# Reading an antibody interface on a pithovirus protein

The target is a transmembrane protein from pithoviruses, or possibly one domain of it. Its site is mostly helical, with nonpolar side chains bordered by polar and charged ones. The binder is an antibody Fv.

Target: MSARYLEAKKVYGEDPATLLRRMEAIYIHLSQKRNITCLELLNKWIAWDLIRSLYPIVSAYEKKIN

Starting heavy and light chains: VH: QVQLVQSGAEVKKPGSSVKVSCKASGGTFSSLAISWVRQAPGQGLEWMGWIARKVGITNYAQKFQGRVIITADESSNTAYMELNSLKSEDTAVYYCAKAKMFLLGSSASSFVMFLDIWGQGTMVTVSS VL: DIVLTQTPLSLPVSLGDQASISCRSSQSLLDSNGKNNFHWYLQKPGQSPKLLIYKISNRASGVPDRFSGSGSGTDFTLKISRVEAEDLGVYFCSQVDSSNRITFGAGTKLELK

Structure prediction before any mutation:
């Protein structure tokens, strides 16, 4: 659990919880935007996939320390 | 635990086309993109393009623009690379690879991408 | 287009030697955090390439700690502190450009003297 959190921090180069919240913000913003570009659609999909990968890691870590 | 299994070797004539398949199997599959890379005999690696499977967005190397078509079938977890108008210079081993992608910063003009899982390769021989 | 220049193209070693492989990029491509989209791959004889080092210095899963990557800007280095037989093969550097296209270096063959 904490090992997965540390590995994710190494892979992405920042705190996984902070990264998750930033990806959620990007995803929500692009989901509300009308007439998104192809690049924005790709970025929305990248954000979603990253949220799916990080959420269980961050959720499990936060439960252990709280 | 995810594995990429490619279709078998092919022998083609100049001017024809080849379509190589790449099927993902095993484990929990969460795939952003599949990339195609080729290697001519005794030579280095040459990137051809990638597809972001869920959205169908592709990016091709300029050298292959107009000759390569990369597609995906989500229901079968399979990606395809089709190379048209084959020449003897296209004789190579063709690899598929799973790309790991993630955004950096709040402005997503580019992303980090590296190829973390590779298929076994498919030899395509183009001879007259 | 990025050009990645690897040196040397061939690196003969004895087992136990330290090895150093250089890769120079024609462009400095930094992300918003000042990090480069730069990676190393290893292709052992008769095998597919495998990810070795990602984001300059991070070892992929299962890669021993005798491998280290470093560099910044346009100059990058891969070091092996003590070469073992399983380390022989061709090492490729790779970079992703601002258009999200991948470039590989020509490769460095690590081989026995």
């Amino acid at each position: 659990m904490s090992a997965r959190y540390l590995e994710a921090k190494k892979v992405y180069g920042e705190d996984p919880a902070t990264l998750l919240r930033r990806m959620e913000a990007i995803y929500i913003h692009l989901s509300q935007k009308r007439n998104i570009t192809c690049l924005e659609l790709l970025n929305k999909w990248i954000a979603w996939d990253l949220i799916r990968s990080l959420y269980p890691i961050v959720s499990a870590y936060e439960k252990k320390i709280n | 635990q995810v594995q990429l299994v490619q279709s078998g070797a092919e022998v083609k004539k100049p001017g024809s086309s080849v379509k190589v398949s790449c099927k993902a199997s095993g484990g929990t599959f969460s795939s952003l993109a599949i990339s195609w890379v080729r290697q001519a005999p005794g030579q280095g690696l040459e990137w051809m393009g990638w597809i972001a499977r869920k959205v169908g967005i592709t990016n091709y190397a300029q050298k292959f623009q107009g000759r390569v078509i990369i597609t995906a079938d989500e229901s079968s977890n399979t990606a395809y690379m089709e190379l048209n108008s084959l020449k003897s210079e296209d004789t190579a081993v063709y690899y598929c690879a799973k790309a790991k992608m993630f955004l950096l910063g709040s402005s997503a003009s580019s992303f980090v991408m590296f190829l973390d899982i590779w298929g076994q390769g498919t030899m395509v021989t183009v001879s007259s | 287009d990025i050009v990645l220049t690897q040196t040397p193209l061939s690196l003969p070693v004895s087992l136990g030697d330290q090895a150093s492989i250089s890769c120079r990029s024609s462009q400095s491509l930094l992300d918003s955090n000042g990090k480069n989209n730069f990676h190393w791959y290893l292709q052992k004889p008769g095998q597919s390439p495998k990810l070795l080092i990602y984001k300059i210095s991070n070892r992929a899963s299962g890669v021993p700690d005798r491998f280290s990557g470093s560099g910044s800007g346009t100059d990058f280095t891969l070091k092996i502190s003590r070469v073992e037989a399983e380390d022989l093969g061709v090492y490729f550097c790779s970079q992703v450009d601002s258009s999200n296209r991948i470039t590989f270096g020509a490769g460095t063959k690590l081989e026995l003297k």

All structures and binding verdicts here come from computation, not experiment. Binder residues are labelled heavy or light and numbered sequentially along each chain; all others are the target's. Each mutant is built on, and compared with, the incumbent, the best design so far.

## Valine at heavy 111, asparagine at light 54

Q: Heavy Phe111, in CDR-H3, packs against Leu42 and Ile46; light Tyr54, in the framework, rests on Val11. What follows from valine and asparagine in their respective places?

A: The mutant comes out ahead in the prediction and becomes the incumbent. Heavy Val111 keeps only Ile46, and light Asn54 grazes Val11, but light Asn58 and Arg59 gain hydrogen bonds to Lys10. Removing bulk may let CDR-L2 settle closer, though neither mutation is tested alone.

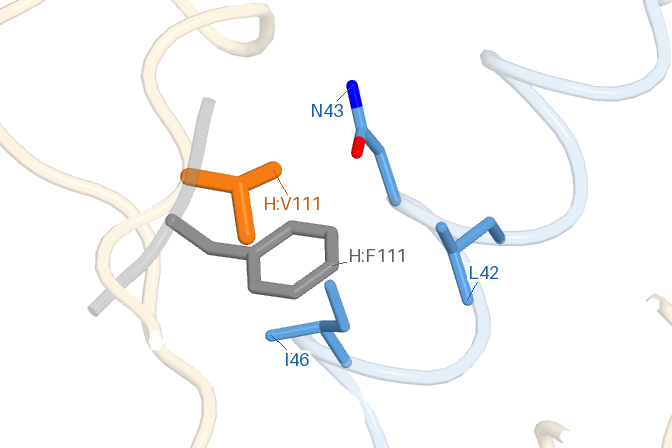
Valine in place of heavy Phe111 near Leu42 and Ile46, with the old side chain gray, the new orange and target residues blue. Here and below, any dashes link polar atoms that lie close in one sampled model; the description keeps to bonds found in a majority of the models.

## Arginine at heavy 54, methionine at heavy 102

Q: Heavy Lys54, in CDR-H2, lies on Trp45 near the like-charged Arg52; heavy Phe102, in CDR-H3, contacts Tyr12 and Leu50. How do arginine and methionine, respectively, compare?

A: The prediction is about level, so the incumbent stays. The arginine preserves both the packing and the charge conflict. The methionine trades Leu50 for Leu19, plausibly an even nonpolar exchange.

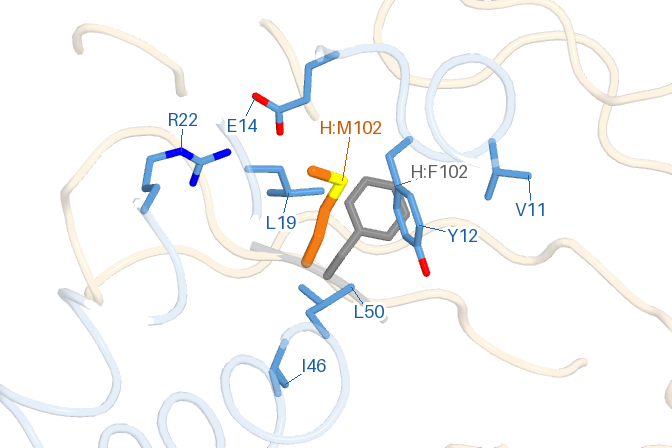
Methionine in place of heavy Phe102, with Tyr12, Leu19 and Leu50.

## Leucine at heavy 57, phenylalanine at heavy 109

Q: Heavy Ile57, in CDR-H2, covers Leu41 and Leu42, while heavy Ser109, in CDR-H3, grazes Asn43. What if they become leucine and phenylalanine?

A: By the model, this mutant is less likely to bind and is dropped. The leucine exchanges Leu41 for Cys38, and the phenylalanine meets Glu40. A nonpolar ring may be a poor neighbour for that carboxylate, but either mutation could be responsible.

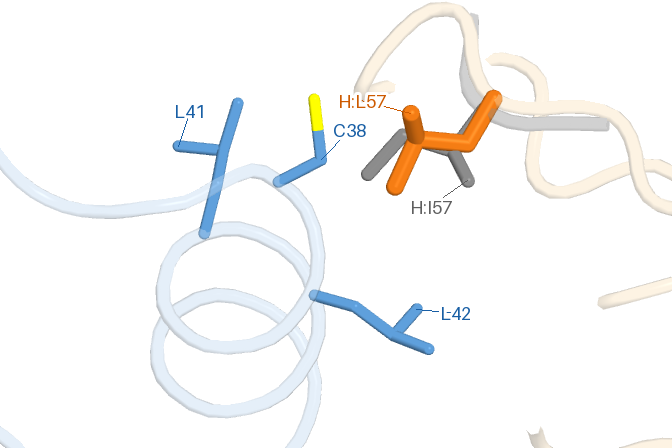
Leucine in place of heavy Ile57, beside Cys38, Leu41 and Leu42.

## Tyrosine at heavy 32, aspartate at heavy 103

Q: Heavy Leu32, in CDR-H1, contacts Trp45 and Ile46. Heavy Leu103, in CDR-H3, nestles among Met23, Ile26, Asn43 and Ile46, its backbone hydrogen-bonded to Arg22. What do tyrosine at 32 and aspartate at 103 do?

A: The pair comes out far behind in the prediction and is discarded. No reliable binding arrangement emerges. Burying a charge in a mostly nonpolar pocket is probably costly, although the larger tyrosine may also interfere.

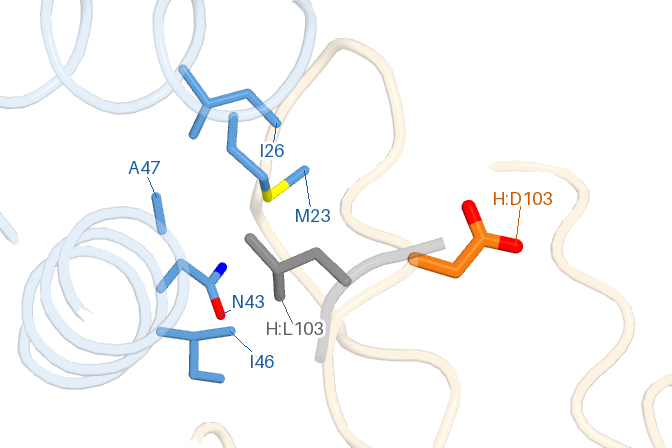
Aspartate in place of heavy Leu103, with Met23, Ile26 and Ile46.

## Valine at light 59

Q: Light Arg59, in CDR-L2, hydrogen-bonds to Lys10 through its backbone. What happens with valine in its place?

A: Predicted binding hardly changes, and the incumbent remains. The valine only brushes Lys10, suggesting that the lost bond contributes little.

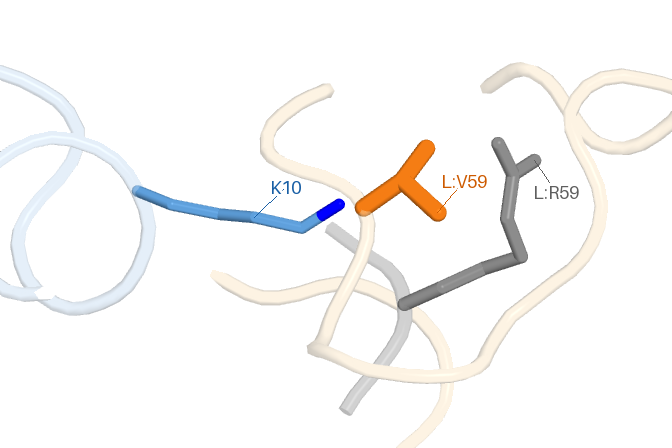
Valine in place of light Arg59, near Lys10.

## Phenylalanine at heavy 104, glycine at heavy 106

Q: In CDR-H3, heavy Leu104 skims Glu14 and Arg22, and heavy Ser106 skims Arg22. How do phenylalanine and glycine, respectively, fare?

A: The model rates them about even with the incumbent, which stays. The phenylalanine just reaches Arg22 and the glycine Ile26. Both positions seem too peripheral for these changes to matter.

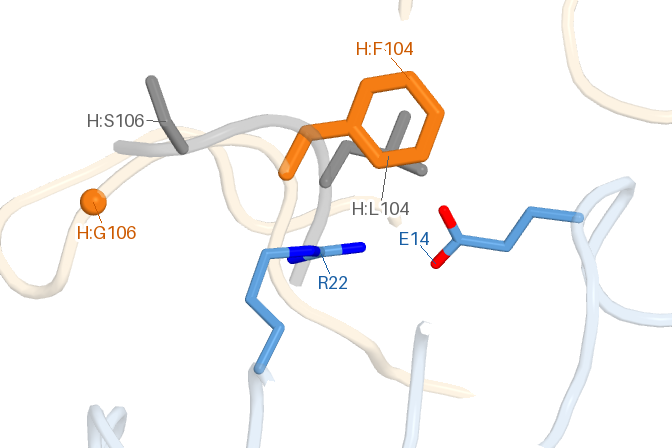
Phenylalanine and glycine in place of heavy Leu104 and Ser106, near Glu14 and Arg22.

## Tryptophan at heavy 107

Q: Heavy Ser107, in CDR-H3, makes no consistent contact with the target. What does tryptophan in its place do?

A: This mutant is more likely to bind, by the model, and becomes the incumbent. The tryptophan lies against Ile26, His29, Leu30 and Glu40, while its backbone hydrogen-bonds to Asn43. Its broad ring probably helps by covering surface that serine cannot reach.

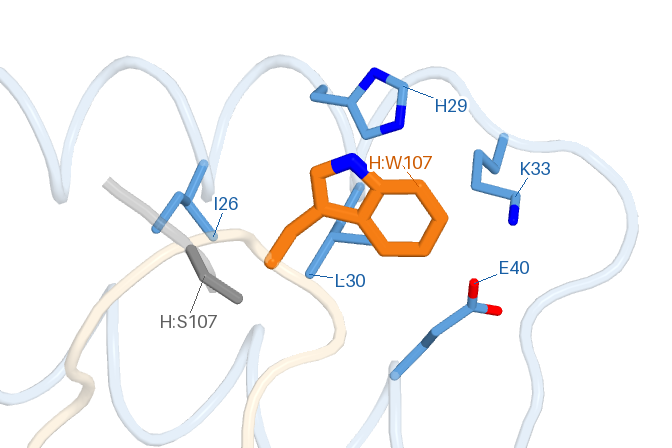
Tryptophan in place of heavy Ser107 by Ile26, His29, Leu30 and Glu40, with the old binder overlaid on the new pose.

## Aspartate at light 58

Q: Light Asn58, in CDR-L2, hydrogen-bonds to Lys10, including its backbone. How does aspartate compare?

A: The prediction is essentially a tie, leaving the incumbent in place. Despite its opposite charge, the aspartate hardly meets Lys10. The binder shifts, and heavy Lys100 gains hydrogen bonds to Tyr12 and Ser53, perhaps offsetting the loss.

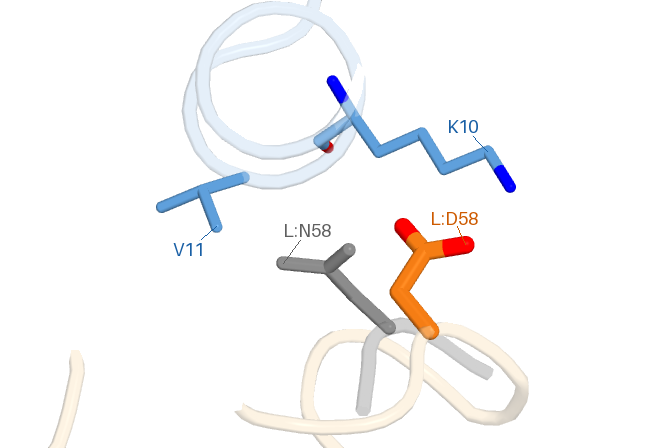
Aspartate in place of light Asn58 by Lys10 and Val11, with the old binder overlaid on the new pose.

## Tyrosine at heavy 103

Q: Heavy Leu103 occupies the pocket formed by Met23, Ile26, Asn43 and Ile46. What follows from tyrosine in its place?

A: Tyrosine comes out behind in the prediction and is not kept. It hydrogen-bonds to Asn43 but loses Ile26 and the backbone bond to Arg22. The pocket appears to suit a compact aliphatic group better than a long, polar-tipped ring.

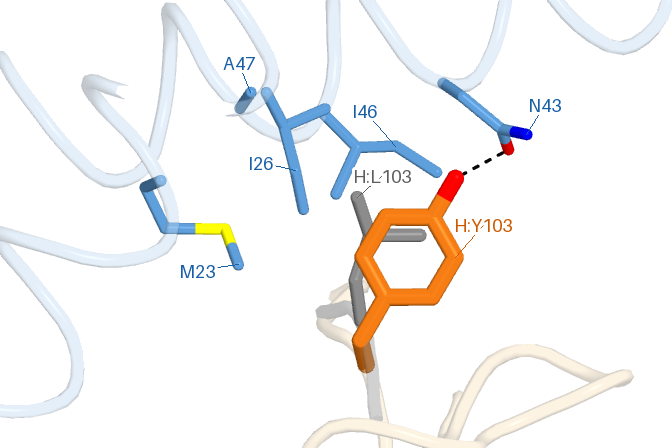
Tyrosine in place of heavy Leu103, among Met23, Ile26, Asn43 and Ile46.

## Isoleucine at heavy 31, asparagine at heavy 111

Q: Heavy Ser31, in CDR-H1, hydrogen-bonds to Asp49, and heavy Val111 rests on Ile46. What if they become isoleucine and asparagine?

A: The model finds the mutant less likely to bind, so the incumbent holds. The isoleucine has no lasting contact, and the asparagine only skims Leu42, Asn43 and Ile46. Each mutation seems to mismatch its surroundings, one removing a hydroxyl beside an acid, the other putting an amide beside nonpolar residues.

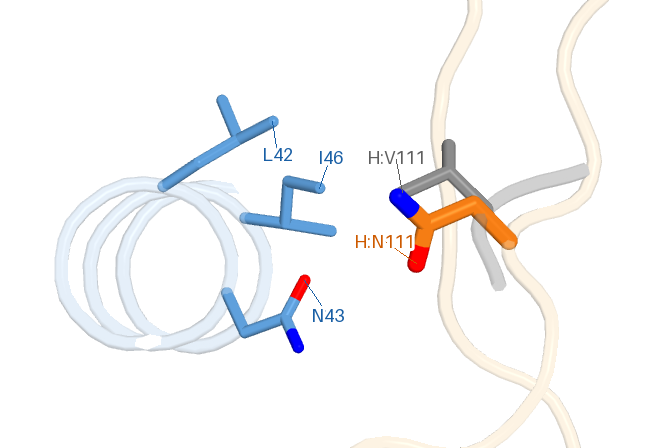
Asparagine in place of heavy Val111, near Leu42, Asn43 and Ile46.

## Methionine at heavy 55, lysine at heavy 103

Q: Heavy Val55, in CDR-H2, contacts Leu41 and Trp45, while heavy Leu103 sits in its pocket by Met23 and Ile46. How do methionine and lysine, respectively, fare?

A: By the model, the result is far less likely to bind, and it is set aside. The binder cannot be placed reliably. As with aspartate, a charge in the pocket is the likely problem, though the methionine cannot be cleared.

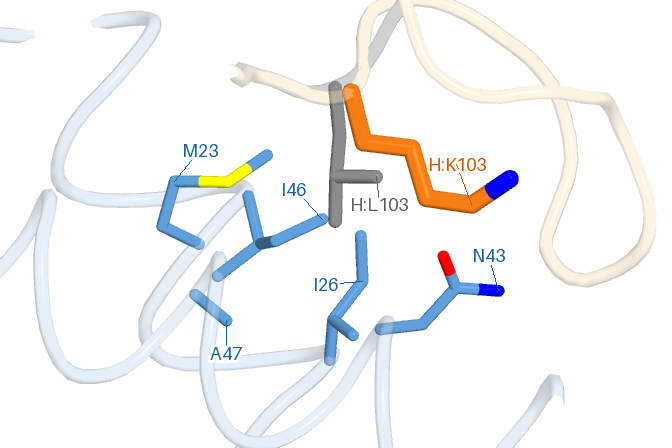
Lysine in place of heavy Leu103, with Met23, Ile26 and Ile46.

## Tyrosine at heavy 102, glutamine at heavy 103

Q: Heavy Phe102 touches Tyr12 and Leu50; its neighbour, heavy Leu103, touches Met23, Ile26, Asn43 and Ile46. What comes of tyrosine and glutamine in their places?

A: In the prediction they come out behind, and neither is kept. The tyrosine adds a hydrogen bond to the Tyr12 backbone, and the glutamine adds one to Asn43 but gives up Met23 and Ile46. The new bonds apparently do not repay the lost nonpolar packing.

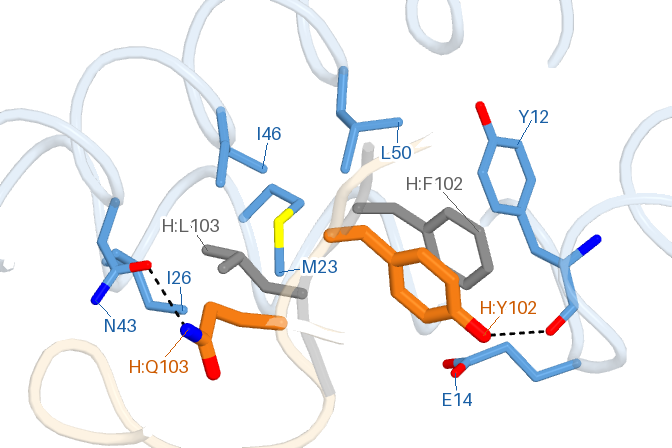
Tyrosine and glutamine in place of heavy Phe102 and Leu103, with Tyr12, Ile26, Asn43 and Leu50.

## Tyrosine at heavy 102, glycine at heavy 109

Q: Heavy Phe102 packs against Tyr12 and Leu50, and heavy Ser109 brushes Asn43. What about tyrosine at 102 with glycine at 109?

A: This combination is less likely to bind, by the model, and is dropped. The tyrosine retains only Leu50, the glycine still brushes Asn43, and light-chain hydrogen bonds to Lys10 and Val11 are lost. The added hydroxyl may fit poorly, or glycine may loosen the loop.

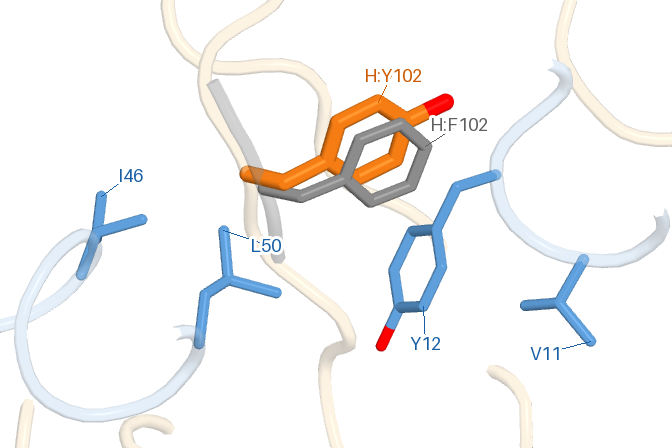
Tyrosine in place of heavy Phe102, near Tyr12 and Leu50.

## Glycine at heavy 104

Q: Heavy Leu104 only grazes Arg22. What happens with glycine in its place?

A: The predicted standing is much the same, so the incumbent continues. The glycine makes no regular contact, and the binder shifts, gaining some packing and losing some. The leucine side chain appears dispensable.

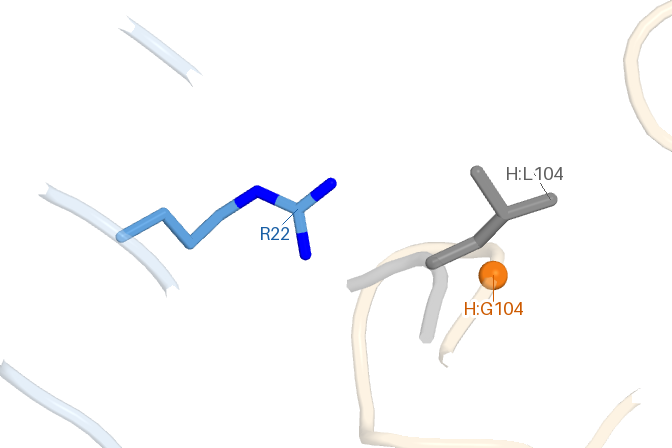
Glycine in place of heavy Leu104, near Arg22.

## Valine at heavy 114, glutamine at light 58

Q: Heavy Phe114, in CDR-H3, skims Val11, and light Asn58 hydrogen-bonds to Lys10. How do valine and glutamine, respectively, compare?

A: The mutant lands far behind in the prediction and is discarded. The valine loses touch with the target, the glutamine merely grazes Gly13, and heavy Phe102 leaves Leu50. Light-chain hydrogen bonds to Lys10 and Val11 also vanish. Since aspartate at light 58 is tolerated, heavy Phe114 may be supporting the loop, but glutamine's extra length could also matter.

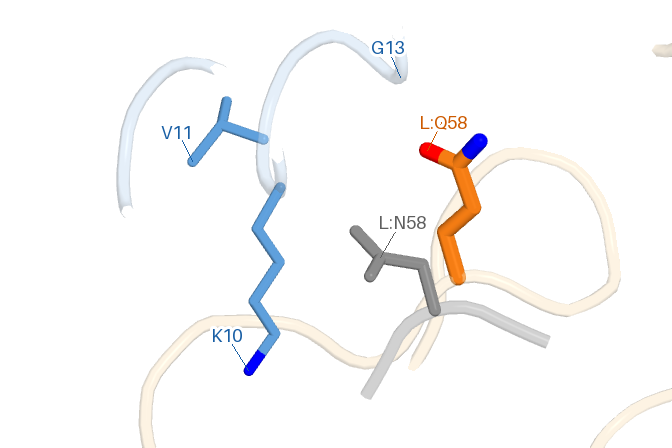
Glutamine in place of light Asn58, with Lys10, Val11 and Gly13.

## Asparagine at heavy 109, isoleucine at heavy 112

Q: In CDR-H3, heavy Ser109 brushes Asn43, and heavy Val112 has no consistent target contact. What follows from asparagine and isoleucine in their places?

A: The pair comes out ahead in the prediction and becomes the incumbent. Neither new residue holds a contact, but the binder shifts: heavy Leu32 gains Trp45, Ile46 and Asp49, while CDR-H2 loses some packing. The contacts do not explain the gain; a change in loop shape is one possibility.

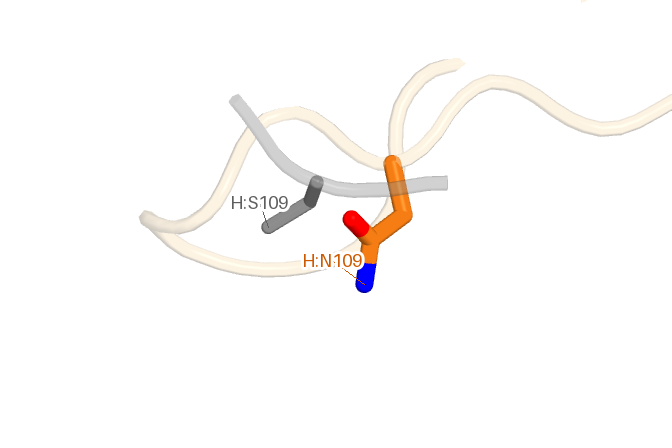
Asparagine in place of heavy Ser109, with no target residue near enough to draw.

## Serine at heavy 52 and 104

Q: Heavy Ala52, in CDR-H2, packs against Leu42, and heavy Leu104 skims Arg22. What does serine at both positions do?

A: By the model, the mutant is much less likely to bind, and the incumbent stays. Heavy Ser52 hardly reaches Leu42, and heavy Ser104 still skims Arg22. The binder shifts, parting heavy Lys100 from Tyr12 and heavy Phe102 from Leu19. Because heavy 104 tolerates other replacements, the hydroxyl beside Leu42 is the stronger suspect, though it is not tested alone.

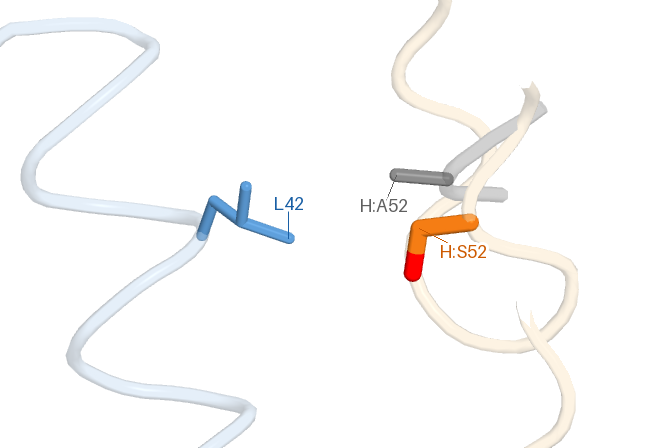
Serine in place of heavy Ala52, beside Leu42.

## The final design

The best design carries heavy Trp107, Asn109, Val111 and Ile112, plus light Asn54. It comes out far ahead of the start in the prediction, with moderate confidence in its interface.

Final chains: VH: QVQLVQSGAEVKKPGSSVKVSCKASGGTFSSLAISWVRQAPGQGLEWMGWIARKVGITNYAQKFQGRVIITADESSNTAYMELNSLKSEDTAVYYCAKAKMFLLGSWANSVIMFLDIWGQGTMVTVSS VL: DIVLTQTPLSLPVSLGDQASISCRSSQSLLDSNGKNNFHWYLQKPGQSPKLLINKISNRASGVPDRFSGSGSGTDFTLKISRVEAEDLGVYFCSQVDSSNRITFGAGTKLELK

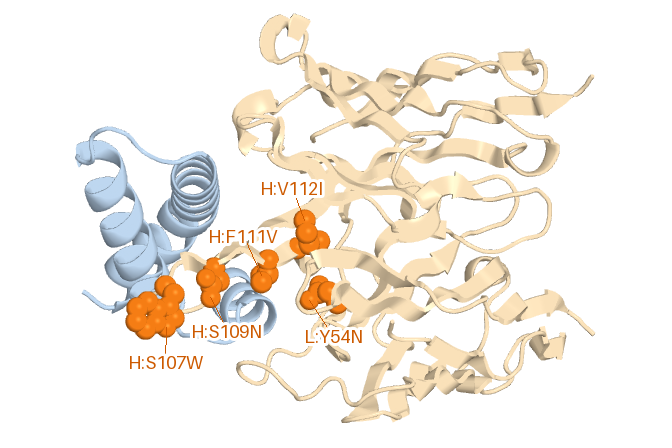
The final complex, with the target pale blue, the binder pale orange and side chains that differ from the start as orange spheres.

## What this target wants

The predictions favor a largely nonpolar interface centred on CDR-H3. Leucine suits heavy 103, in the pocket by Met23, Ile26 and Ile46. Heavy 102 takes phenylalanine, or possibly methionine, against Tyr12 and nearby leucines. Tryptophan helps at heavy 107, although its packing is not among the final design's main contacts.

Aliphatic residues at heavy 32, 52, 55 and 57 cover the stretch from Cys38 to Ile46, and heavy Phe114 meets Val11. Polar contacts complete the interface: heavy Lys100 forms a salt bridge with Asp49, CDR-H3 backbone groups bond to Arg22 and Asn43, and light Asn58 bonds to Lys10.

The predictions argue against tyrosine at heavy 103 and, from paired mutations, against charged or polar groups there, tyrosine at heavy 102, serine at heavy 52 and shrinking heavy Phe114. They do not favor adding hydrogen bonds at the expense of nonpolar packing.